Minibinder design against a DUF2750 domain-containing protein

The target was a DUF2750 domain-containing protein from Gammaproteobacteria.

Target sequence: MATSNETRWELFVQEVAEHGLVWTIEKDGQFVTSNNRHGTKCFPWWSSRERVIAQINQVPAYTGYIQSGYEWRTFLDEWVPSLRQAKCLLGVNYSGKTNVGLDLPIDEVINAVKMARSNLG

Starting binder sequence: MEEEKERQEEKDEFETQYIFFRPRIRHIISQLPEPARERLEKAYKDLKEKYKELKGMPNPSPEEAESLKKELQKLIREAKKEREKQ

The predicted pose of the binder on its target:
């Protein structure tokens, strides 16, 4: 069944903070983006390997893509600069056959995960 | 008009594709030991210069953009192959 956006967000922050990994999809160096209703590019990220594999298996547009996981530090150091340059929002924990989820500003996601990691501390 | 809009969209897509090759290539190469790391860093630097030349053109051809994309994909595959030898 469809997962609420509050749940997608809460699980993303919790799982990334606890496990230190973020996941996306790629195919031979190619990535998938989408546009929100305002035309802003959204780059999808998942908080667990199982979540991204579920979407690869059920979203036809993802056929042939493979999950790719990055340590949180690598995401911050290497991916965030590119995501900022491309003026992307982050698509957070897209789920279901319709592949829906939250599209959030980069800094909102980073700050929430950073806060959650310090609280685990 | 319509042709100019299509050319701008193609240029935007070209830049977006390159921007997102960068963190992947840098990440994989950073995991490699010498001499593979130095060799692949040089290959990436050469492709980066080619990108800069294409970006500086008012209307880079779709063929040249596609060729660069294929070279970047080949570099990623080669870097992964080197990583698997570890």
């Amino acid at each position: 069944m469809a997962t609420s956006n509050e749940t997608r967000w809460e699980l993303f922050v919790q799982e990334v903070a606890e496990h230190g990994l973020v996941w996306t999809i790629e195919k031979d160096g190619q990535f998938v983006t989408s546009n929100n209703r305002h035309g802003t590019k959204c780059f999808p990220w998942w908080s667990s390997r199982e979540r991204v594999i579920a979407q690869i298996n059920q979203v036809p547009a993802y056929t042939g893509y493979i999950q790719s996981g990055y340590e949180w530090r690598t995401f911050l150091d290497e991916w965030v600069p590119s995501l900022r340059q491309a003026k992307c929002l982050l698509g957070v924990n897209y789920s279901g056959k319709t592949n829906v989820g939250l599209d959030l500003p980069i800094d909102e996601v980073i700050n929430a995960v950073k806060m959650a990691r310090s609280n685990l501390g | 008009m319509e042709e100019e809009k299509e050319r701008q969209e193609e240029k935007d897509e070209f830049e977006t594709q390159y921007i997102f090759f960068r963190p992947r290539i840098r990440h994989i190469i950073s995991q490699l030991p010498e001499p593979a790391r130095e060799r692949l860093e040089k290959a990436y630097k050469d492709l980066k210069e080619k990108y800069k030349e294409l970006k500086g053109m008012p209307n880079p051809s779709p063929e040249e953009a596609e060729s660069l994309k294929k070279e970047l994909q080949k570099l990623i595959r080669e870097a992964k192959k080197e990583r698997e030898k570890q």

Every structure and binding effect described here was predicted by computation, not measured.

Round 1 applied p.Phe20Met + p.Arg22Tyr to the binder's first helix. Phe20 had sat in a largely hydrophobic pocket formed by target Phe31, Phe43, Trp79, Ser82, Leu83, Ala86 and Cys88, while Arg22 had hydrogen-bonded to target Ser82 and Gln85. What the pair did, basically, was reduce predicted binding, and the starting design remained the parent sequence. The variant could not be placed reliably on the target. A flexible methionine may have filled the aromatic pocket less well than a ring, though the loss of the arginine could also have mattered.

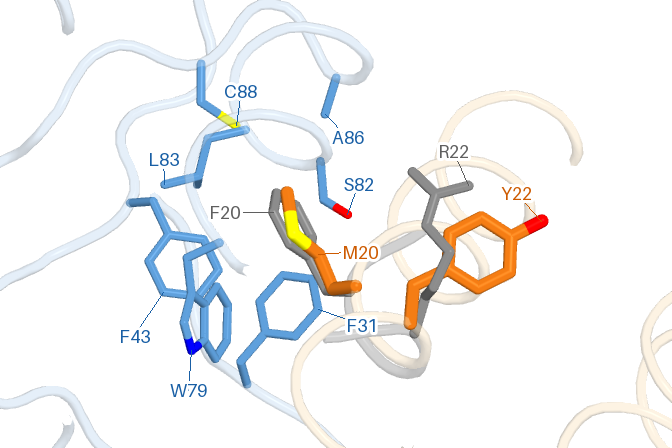
The p.Phe20Met + p.Arg22Tyr changes near target Phe31, Phe43, Trp79 and Ser82, with old side chains gray, new ones orange and target residues blue. Throughout, dashed lines are the polar contacts of just the one model drawn; some don't hold up in repeat predictions, and the text doesn't count them.

Round 2 made p.Arg26Asn, also in the first helix, where the arginine had formed a salt bridge with Glu78 on a target helix. The change yielded a binder predicted to be equivalent to the parent sequence, and it was not kept. Asn26 only grazed Glu78. Elsewhere, binder Arg24 gained a hydrogen bond to target Tyr70, and binder Gln73 lost one to the backbone of target Asp28. The salt bridge was apparently dispensable or easily offset.

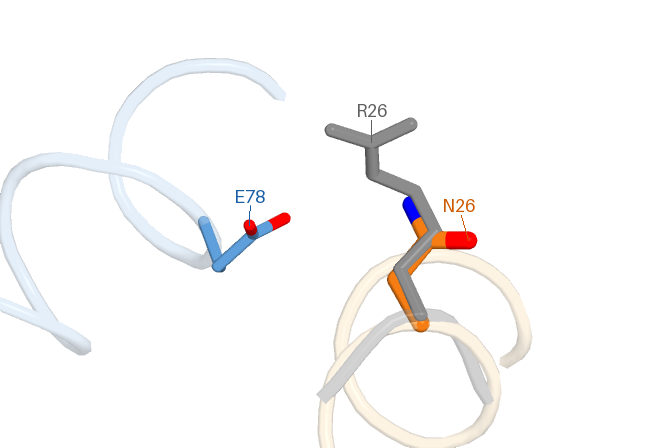
The p.Arg26Asn change beside target Glu78.

Round 3 combined p.Pro23Asp + p.Ser30Lys in the first helix. Pro23 had rested against target Glu78, Trp79 and Ser82, and Ser30 had made no consistent contact. Set against the parent sequence, the variant's predicted binding was superior, and both changes were carried forward. Asp23 hydrogen-bonded to target Ser82, while Lys30 found no steady partner. Binder Glu13 gained a salt bridge to target Lys41, although binder Ile19 and Arg22 lost their hydrogen bonds to Ser82. Removing a proline may have relieved strain in the helix, but neither change was tested alone.

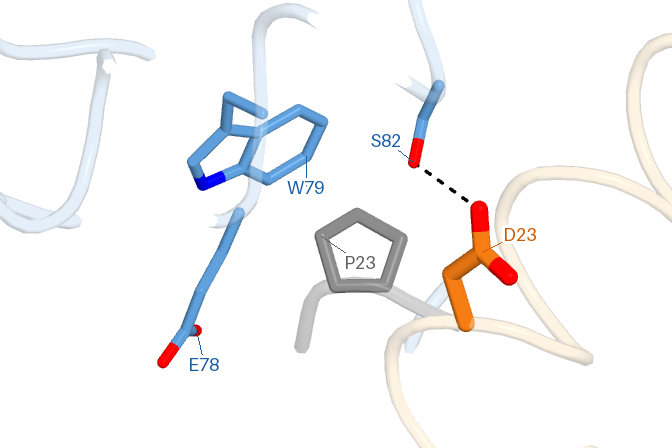
The p.Pro23Asp change beside target Glu78, Trp79 and Ser82.

Round 4 introduced p.Thr16Ile + p.Arg22Ile. In the first helix, Thr16 had leaned on Lys41 of a target strand, and Arg22 had hydrogen-bonded to target Gln85. With these swapped in, the design ended up a weaker binder in the prediction and was dropped. Ile16 touched target Ala86 as well as Lys41, but Ile22 had no lasting contact. Isoleucine cannot replace arginine's side-chain hydrogen bond, and the extra packing at position 16 may not have covered that loss.

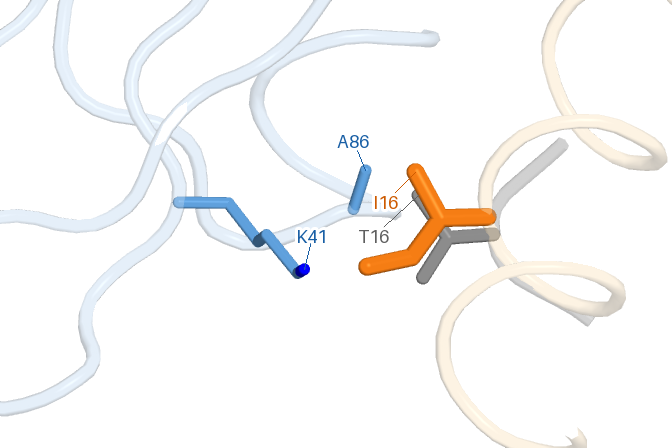
The p.Thr16Ile change beside target Lys41 and Ala86.

Round 5 moved to the binder's third helix with p.Lys80Tyr. The lysine had formed a salt bridge with Glu26 on a target strand. When the change was applied, computed binding went down, so the parent sequence stood. Tyr80 still reached Glu26, but through a hydrogen bond. A neutral hydroxyl was probably a poor substitute for a positive charge beside this acidic part of the target.

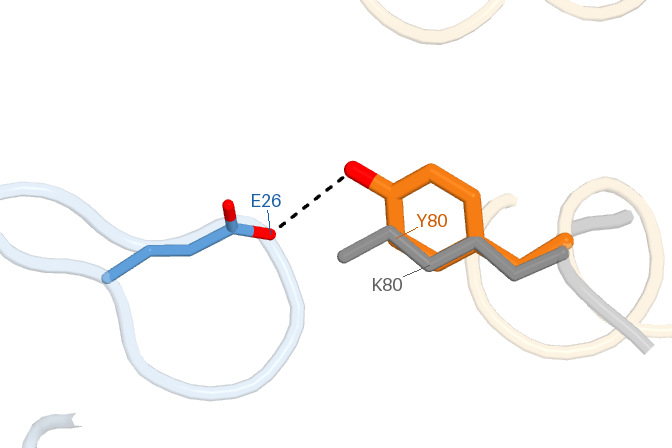
The p.Lys80Tyr change beside target Glu26.

Round 6 tried p.Glu13Met + p.Phe21Glu in the first helix. Glu13 had paired with target Lys41, and Phe21 had lain against Gly29 and Gln30 in a target loop. With both in place, predicted binding fell sharply, and they were discarded. No dependable bound structure emerged. Methionine could not keep the salt bridge, and glutamate put a negative charge by a loop that already carried target Asp28, so either could have been responsible.

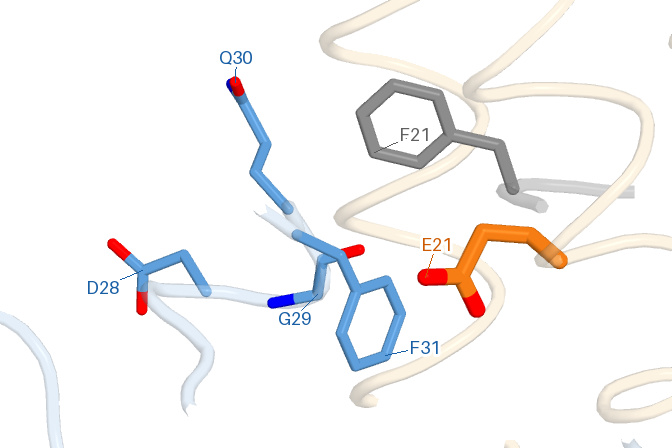
The p.Phe21Glu change beside target Asp28, Gly29, Gln30 and Phe31.

Round 7 replaced the neighbouring phenylalanines with p.Phe20His + p.Phe21Asn. Phe20 had occupied the pocket around target Phe31, Phe43, Trp79 and Leu83, and Phe21 had covered target Gly29 and Gln30. The effect was to reduce predicted binding greatly, and the parent sequence was retained. Again, the variant's position on the target was uncertain. Both replacements were smaller and more polar, which plausibly removed much of the hydrophobic surface anchoring the first helix.

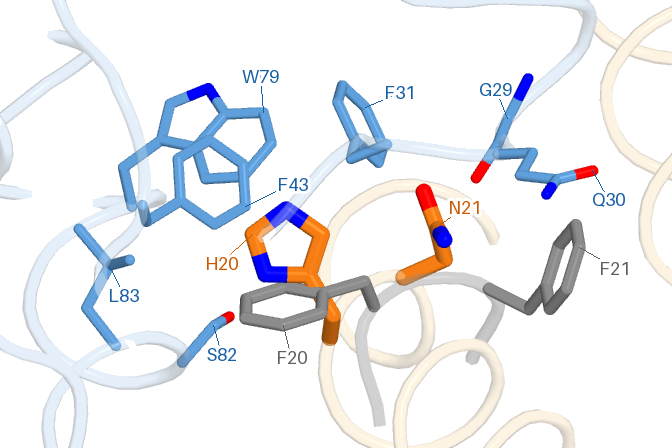
The p.Phe20His + p.Phe21Asn variant laid onto the earlier design's pose, near target Gly29, Gln30, Phe31, Phe43 and Trp79.

Round 8 made p.Gln73Ile + p.Arg77Asn in the third helix. Gln73 had touched target Asp28 and hydrogen-bonded to target Gln30 and the backbone of target Lys27, while Arg77 had lain along Asp28 in a salt bridge. The pair yielded a far looser predicted binder and was rejected. Ile73 met Asp28 and Gln30 without hydrogen bonds, Asn77 hardly reached Asp28, and binder Ile76 lost contact with Asp28. This polar loop seemed to need hydrogen-bonding or charged partners, though the two losses could not be separated.

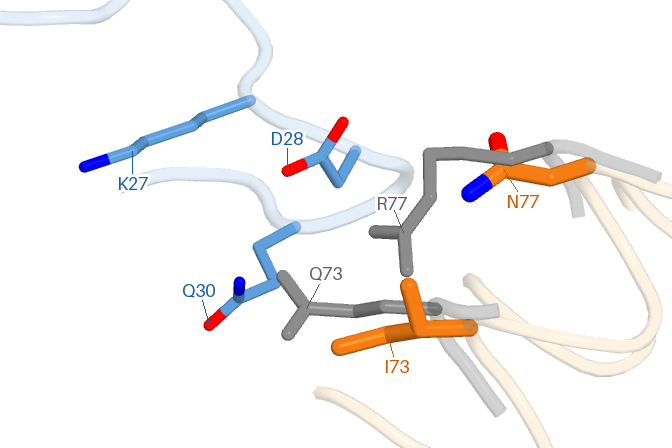
The p.Gln73Ile + p.Arg77Asn changes beside target Lys27, Asp28 and Gln30.

Round 9 tested p.Asp23Val + p.Ile76Val. Asp23 had hydrogen-bonded to target Ser82, and Ile76, in the third helix, had rested on target Asp28 and Gly29. The variant's computed binding proved superior to that of the parent sequence, which it replaced. Val23 packed against target Glu78 and Trp79, and Val76 kept the isoleucine's partners. Binder Arg24 gained a salt bridge to target Glu26, and binder His27 shifted from target Glu78 to Tyr70. A small nonpolar side chain probably suited the tryptophan and avoided repelling Glu78, but the shortening at position 76 may also have helped.

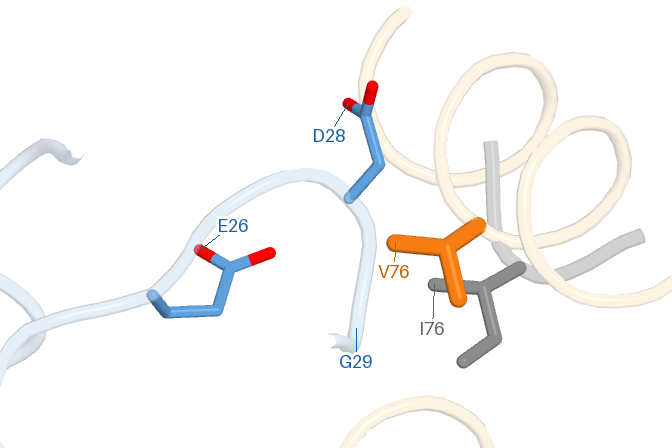
The p.Ile76Val change beside target Glu26, Asp28 and Gly29.

Round 10 paired p.Lys5Glu + p.Phe21Ala in the first helix. Lys5 had no regular contact with the target, whereas Phe21 had sat over target Gly29. Swapping these in left a weaker predicted binder, which was set aside. Glu5 also stayed clear of the target, and Ala21 only brushed target Gly29 and Phe31. Glycine leaves the backbone open for a flat ring to lie on, so losing that cover was the likelier cause, although the charge reversal was not ruled out.

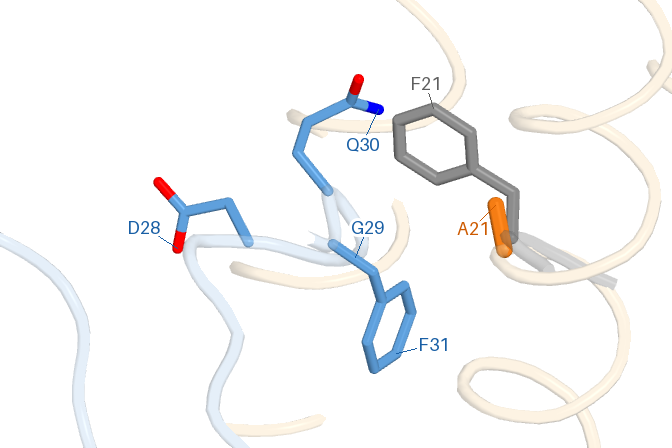
The p.Phe21Ala change beside target Asp28, Gly29, Gln30 and Phe31.

Round 11 applied p.Ile19Leu + p.Val76Asn. Ile19 had lain against Ser82 and Gln85 on the target helix, and Val76 against target Asp28 and Gly29. Modelled binding stayed flat, and the parent sequence was unchanged. Leu19 touched Gln85 and target Ala86 and made a backbone hydrogen bond to Ser82, while Asn76 kept only Gly29. Binder Gln17 gained contact with target Phe31, and binder Arg22 lost its hydrogen bond to Gln85. Both positions may have tolerated similarly sized residues, or gains and losses may have cancelled.

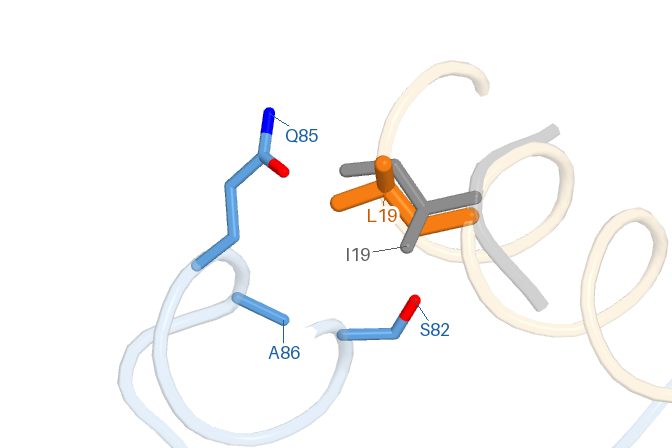
The p.Ile19Leu change beside target Ser82, Gln85 and Ala86.

Round 12 repeated p.Lys80Tyr on the newer parent sequence, in which Lys80 still formed its salt bridge with target Glu26. With the tyrosine in place, predicted binding fell steeply, and it was again left out. Tyr80 hydrogen-bonded to Glu26 as before. Two losses from the same lone change supported a need for positive charge here, though the contacts did not explain why this one was larger.

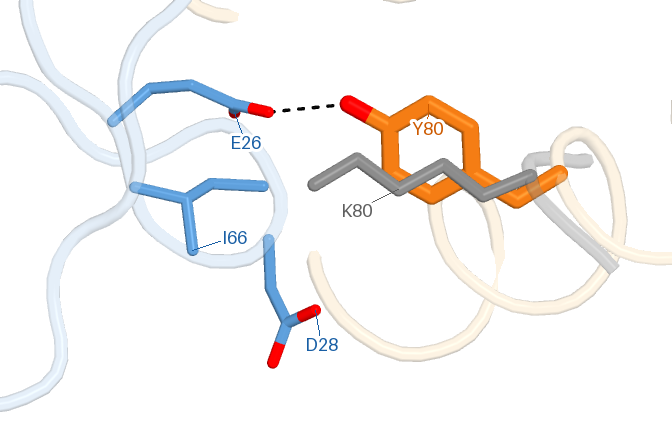
The p.Lys80Tyr change near target Glu26, Asp28 and Ile66.

Round 13 introduced p.Gln17Trp + p.Arg77Lys. Gln17, in the first helix, had hydrogen-bonded to the backbone of target Phe31, and Arg77 had formed its salt bridge with target Asp28. Together the changes reduced computed binding, and neither was kept. Trp17 hydrogen-bonded to target Gln30 instead, and Lys77 preserved the salt bridge. However, the link between binder Glu13 and target Lys41 disappeared, as did some loop packing by binder Gln73 and Val76. The bulky tryptophan may have shifted the fit, or lysine may have held the loop less well than arginine.

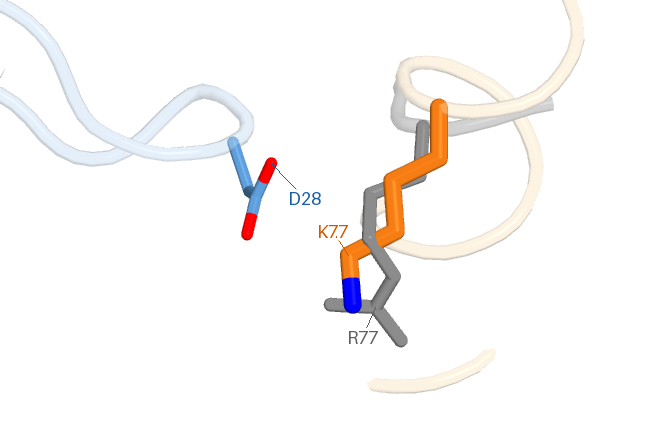
The p.Arg77Lys change beside target Asp28.

Round 14 combined p.Ile19Val + p.Arg77Gln. Ile19 had touched target Ser82 and Gln85, and Arg77 had been the charged partner of target Asp28. This yielded a much looser binder in the prediction, so the parent sequence stayed. Val19 reached only Ser82. Gln77 lay against Asp28 and hydrogen-bonded to it, and binder Lys80 picked up a salt bridge to that aspartate. As in round 8, a neutral residue at position 77 accompanied a large drop, suggesting that the charge mattered, though the shorter valine could have contributed.

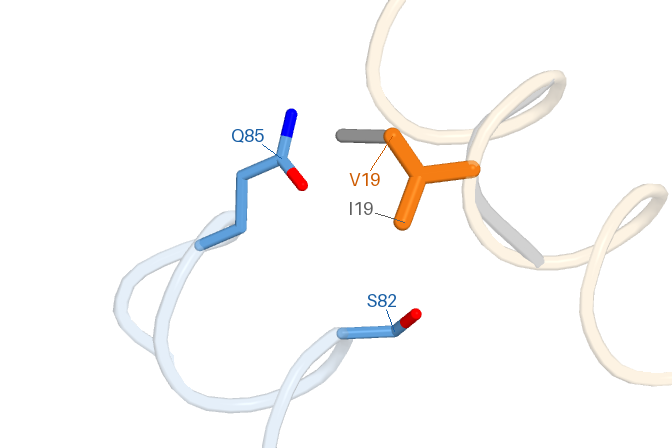
The p.Ile19Val change beside target Ser82 and Gln85.

Round 15 tested p.Ile19Phe alone, at the isoleucine lying on target Ser82 and Gln85. Compared with the parent sequence, its predicted binding was inferior, and it was not adopted. Phe19 kept contact with Gln85 but not Ser82. Taken with the leucine and valine variants, this suggested that a medium-sized aliphatic side chain fitted this face of the target helix best.

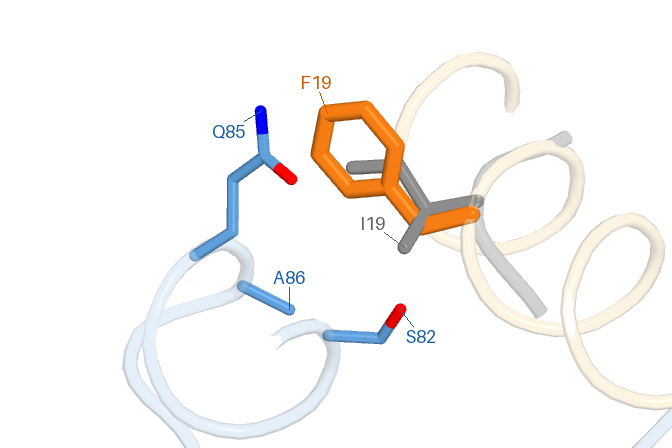
The p.Ile19Phe change beside target Ser82, Gln85 and Ala86.

Round 16 made p.Arg24Lys in the first helix. The arginine had formed a salt bridge with target Glu26 and packed against target Gly29 and Phe31. With lysine swapped in, the design ended up a stronger predicted binder and became the parent sequence. Lys24 kept those interactions, settled against Glu26 and added a hydrogen bond to Ser68 on a target strand. Its compact amino group probably fitted between Glu26 and Ser68 better than arginine's broad tip, while supplying the same charge.

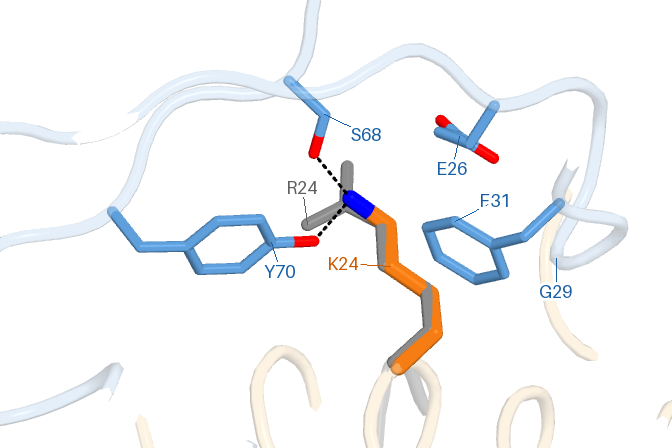
The p.Arg24Lys change among target Glu26, Gly29, Phe31, Ser68 and Tyr70.

Round 17 tried p.Val23Tyr + p.Lys69Asn. Val23 had packed against target Glu78 and Trp79, while Lys69, in the third helix, had only skimmed target Gln30. Once these were applied, predicted binding went down by a wide margin, and both were dropped. Tyr23 extended to target Tyr70 while keeping the valine's partners, and Asn69 hydrogen-bonded to Gln30, but binder Lys24 lost its bond to target Ser68. The large ring may have crowded that lysine, although a cost from Asn69 could not be excluded.

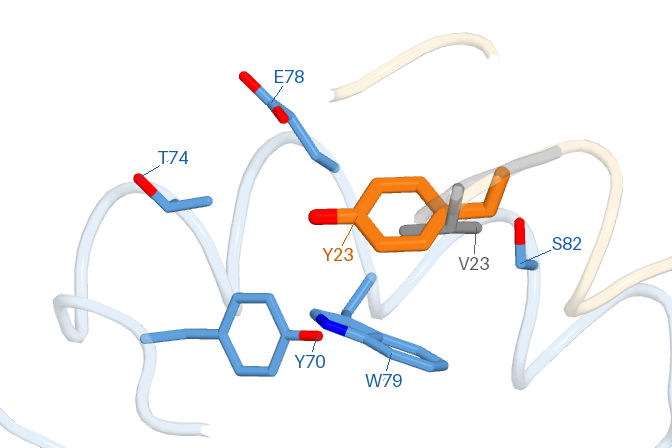
The p.Val23Tyr change near target Tyr70, Thr74, Glu78, Trp79 and Ser82.

Round 18 applied p.Asp46Val + p.Lys80Arg. Asp46, in the second helix, had made no sustained target contact, and Lys80 had paired with target Glu26. With both in place, computed binding stayed level, and the parent sequence was kept. Val46 had no steady partner either, while Arg80 formed its salt bridge with target Asp28 instead. Unlike tyrosine, arginine preserved the positive charge, which seemed to serve with either acidic neighbour.

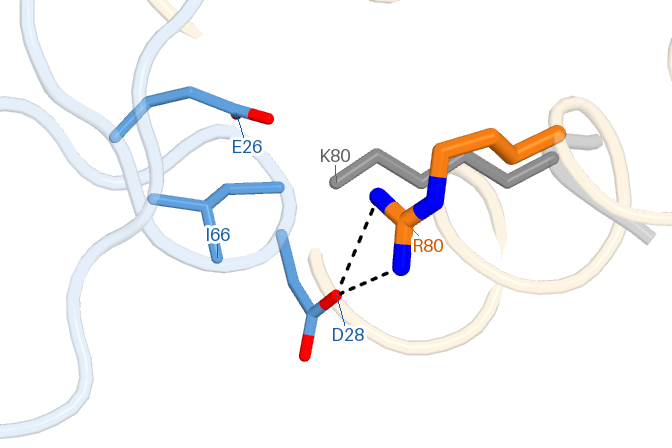
The p.Lys80Arg change near target Glu26, Asp28 and Ile66.

The best design overall came from round 16. It carried p.Pro23Val + p.Arg24Lys + p.Ser30Lys + p.Ile76Val and was predicted to bind far better than the starting design, with a confidently modelled interface. In that model, binder Lys30 had also found a salt bridge to target Glu78.

Final binder sequence: MEEEKERQEEKDEFETQYIFFRVKIRHIIKQLPEPARERLEKAYKDLKEKYKELKGMPNPSPEEAESLKKELQKLVREAKKEREKQ

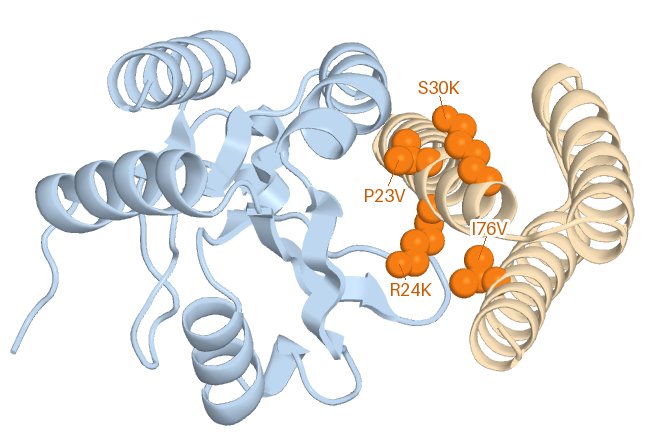
The whole final complex, with the target pale blue, the binder pale orange and side chains that differ from the start shown as orange spheres.

The predictions favored a hydrophobic anchor on the binder's first helix. Phe20 filled the pocket around target Phe31, Phe43, Trp79 and Leu83, and Phe21 lay by the target's Gly29 loop. Every variant lacking either ring fared worse, though each carried a second change. Beside the anchor, the models preferred isoleucine or leucine at binder position 19 and a small nonpolar residue such as valine at 23.

They also favored positive charge facing target Glu26 and Asp28: lysine at binder position 24, arginine at 77, and lysine or arginine at 80. Binder Gln73 and Val76 lined the same loop. On less direct evidence, binder Glu13 was worth keeping opposite target Lys41, as was binder Arg22 opposite target Gln85, whereas the salt bridge from binder Arg26 appeared optional. The predictions argued against small or polar replacements for the phenylalanines, bulky rings at binder positions 19 and 23, and neutral side chains at 77 and 80, even where these could still hydrogen-bond to the target.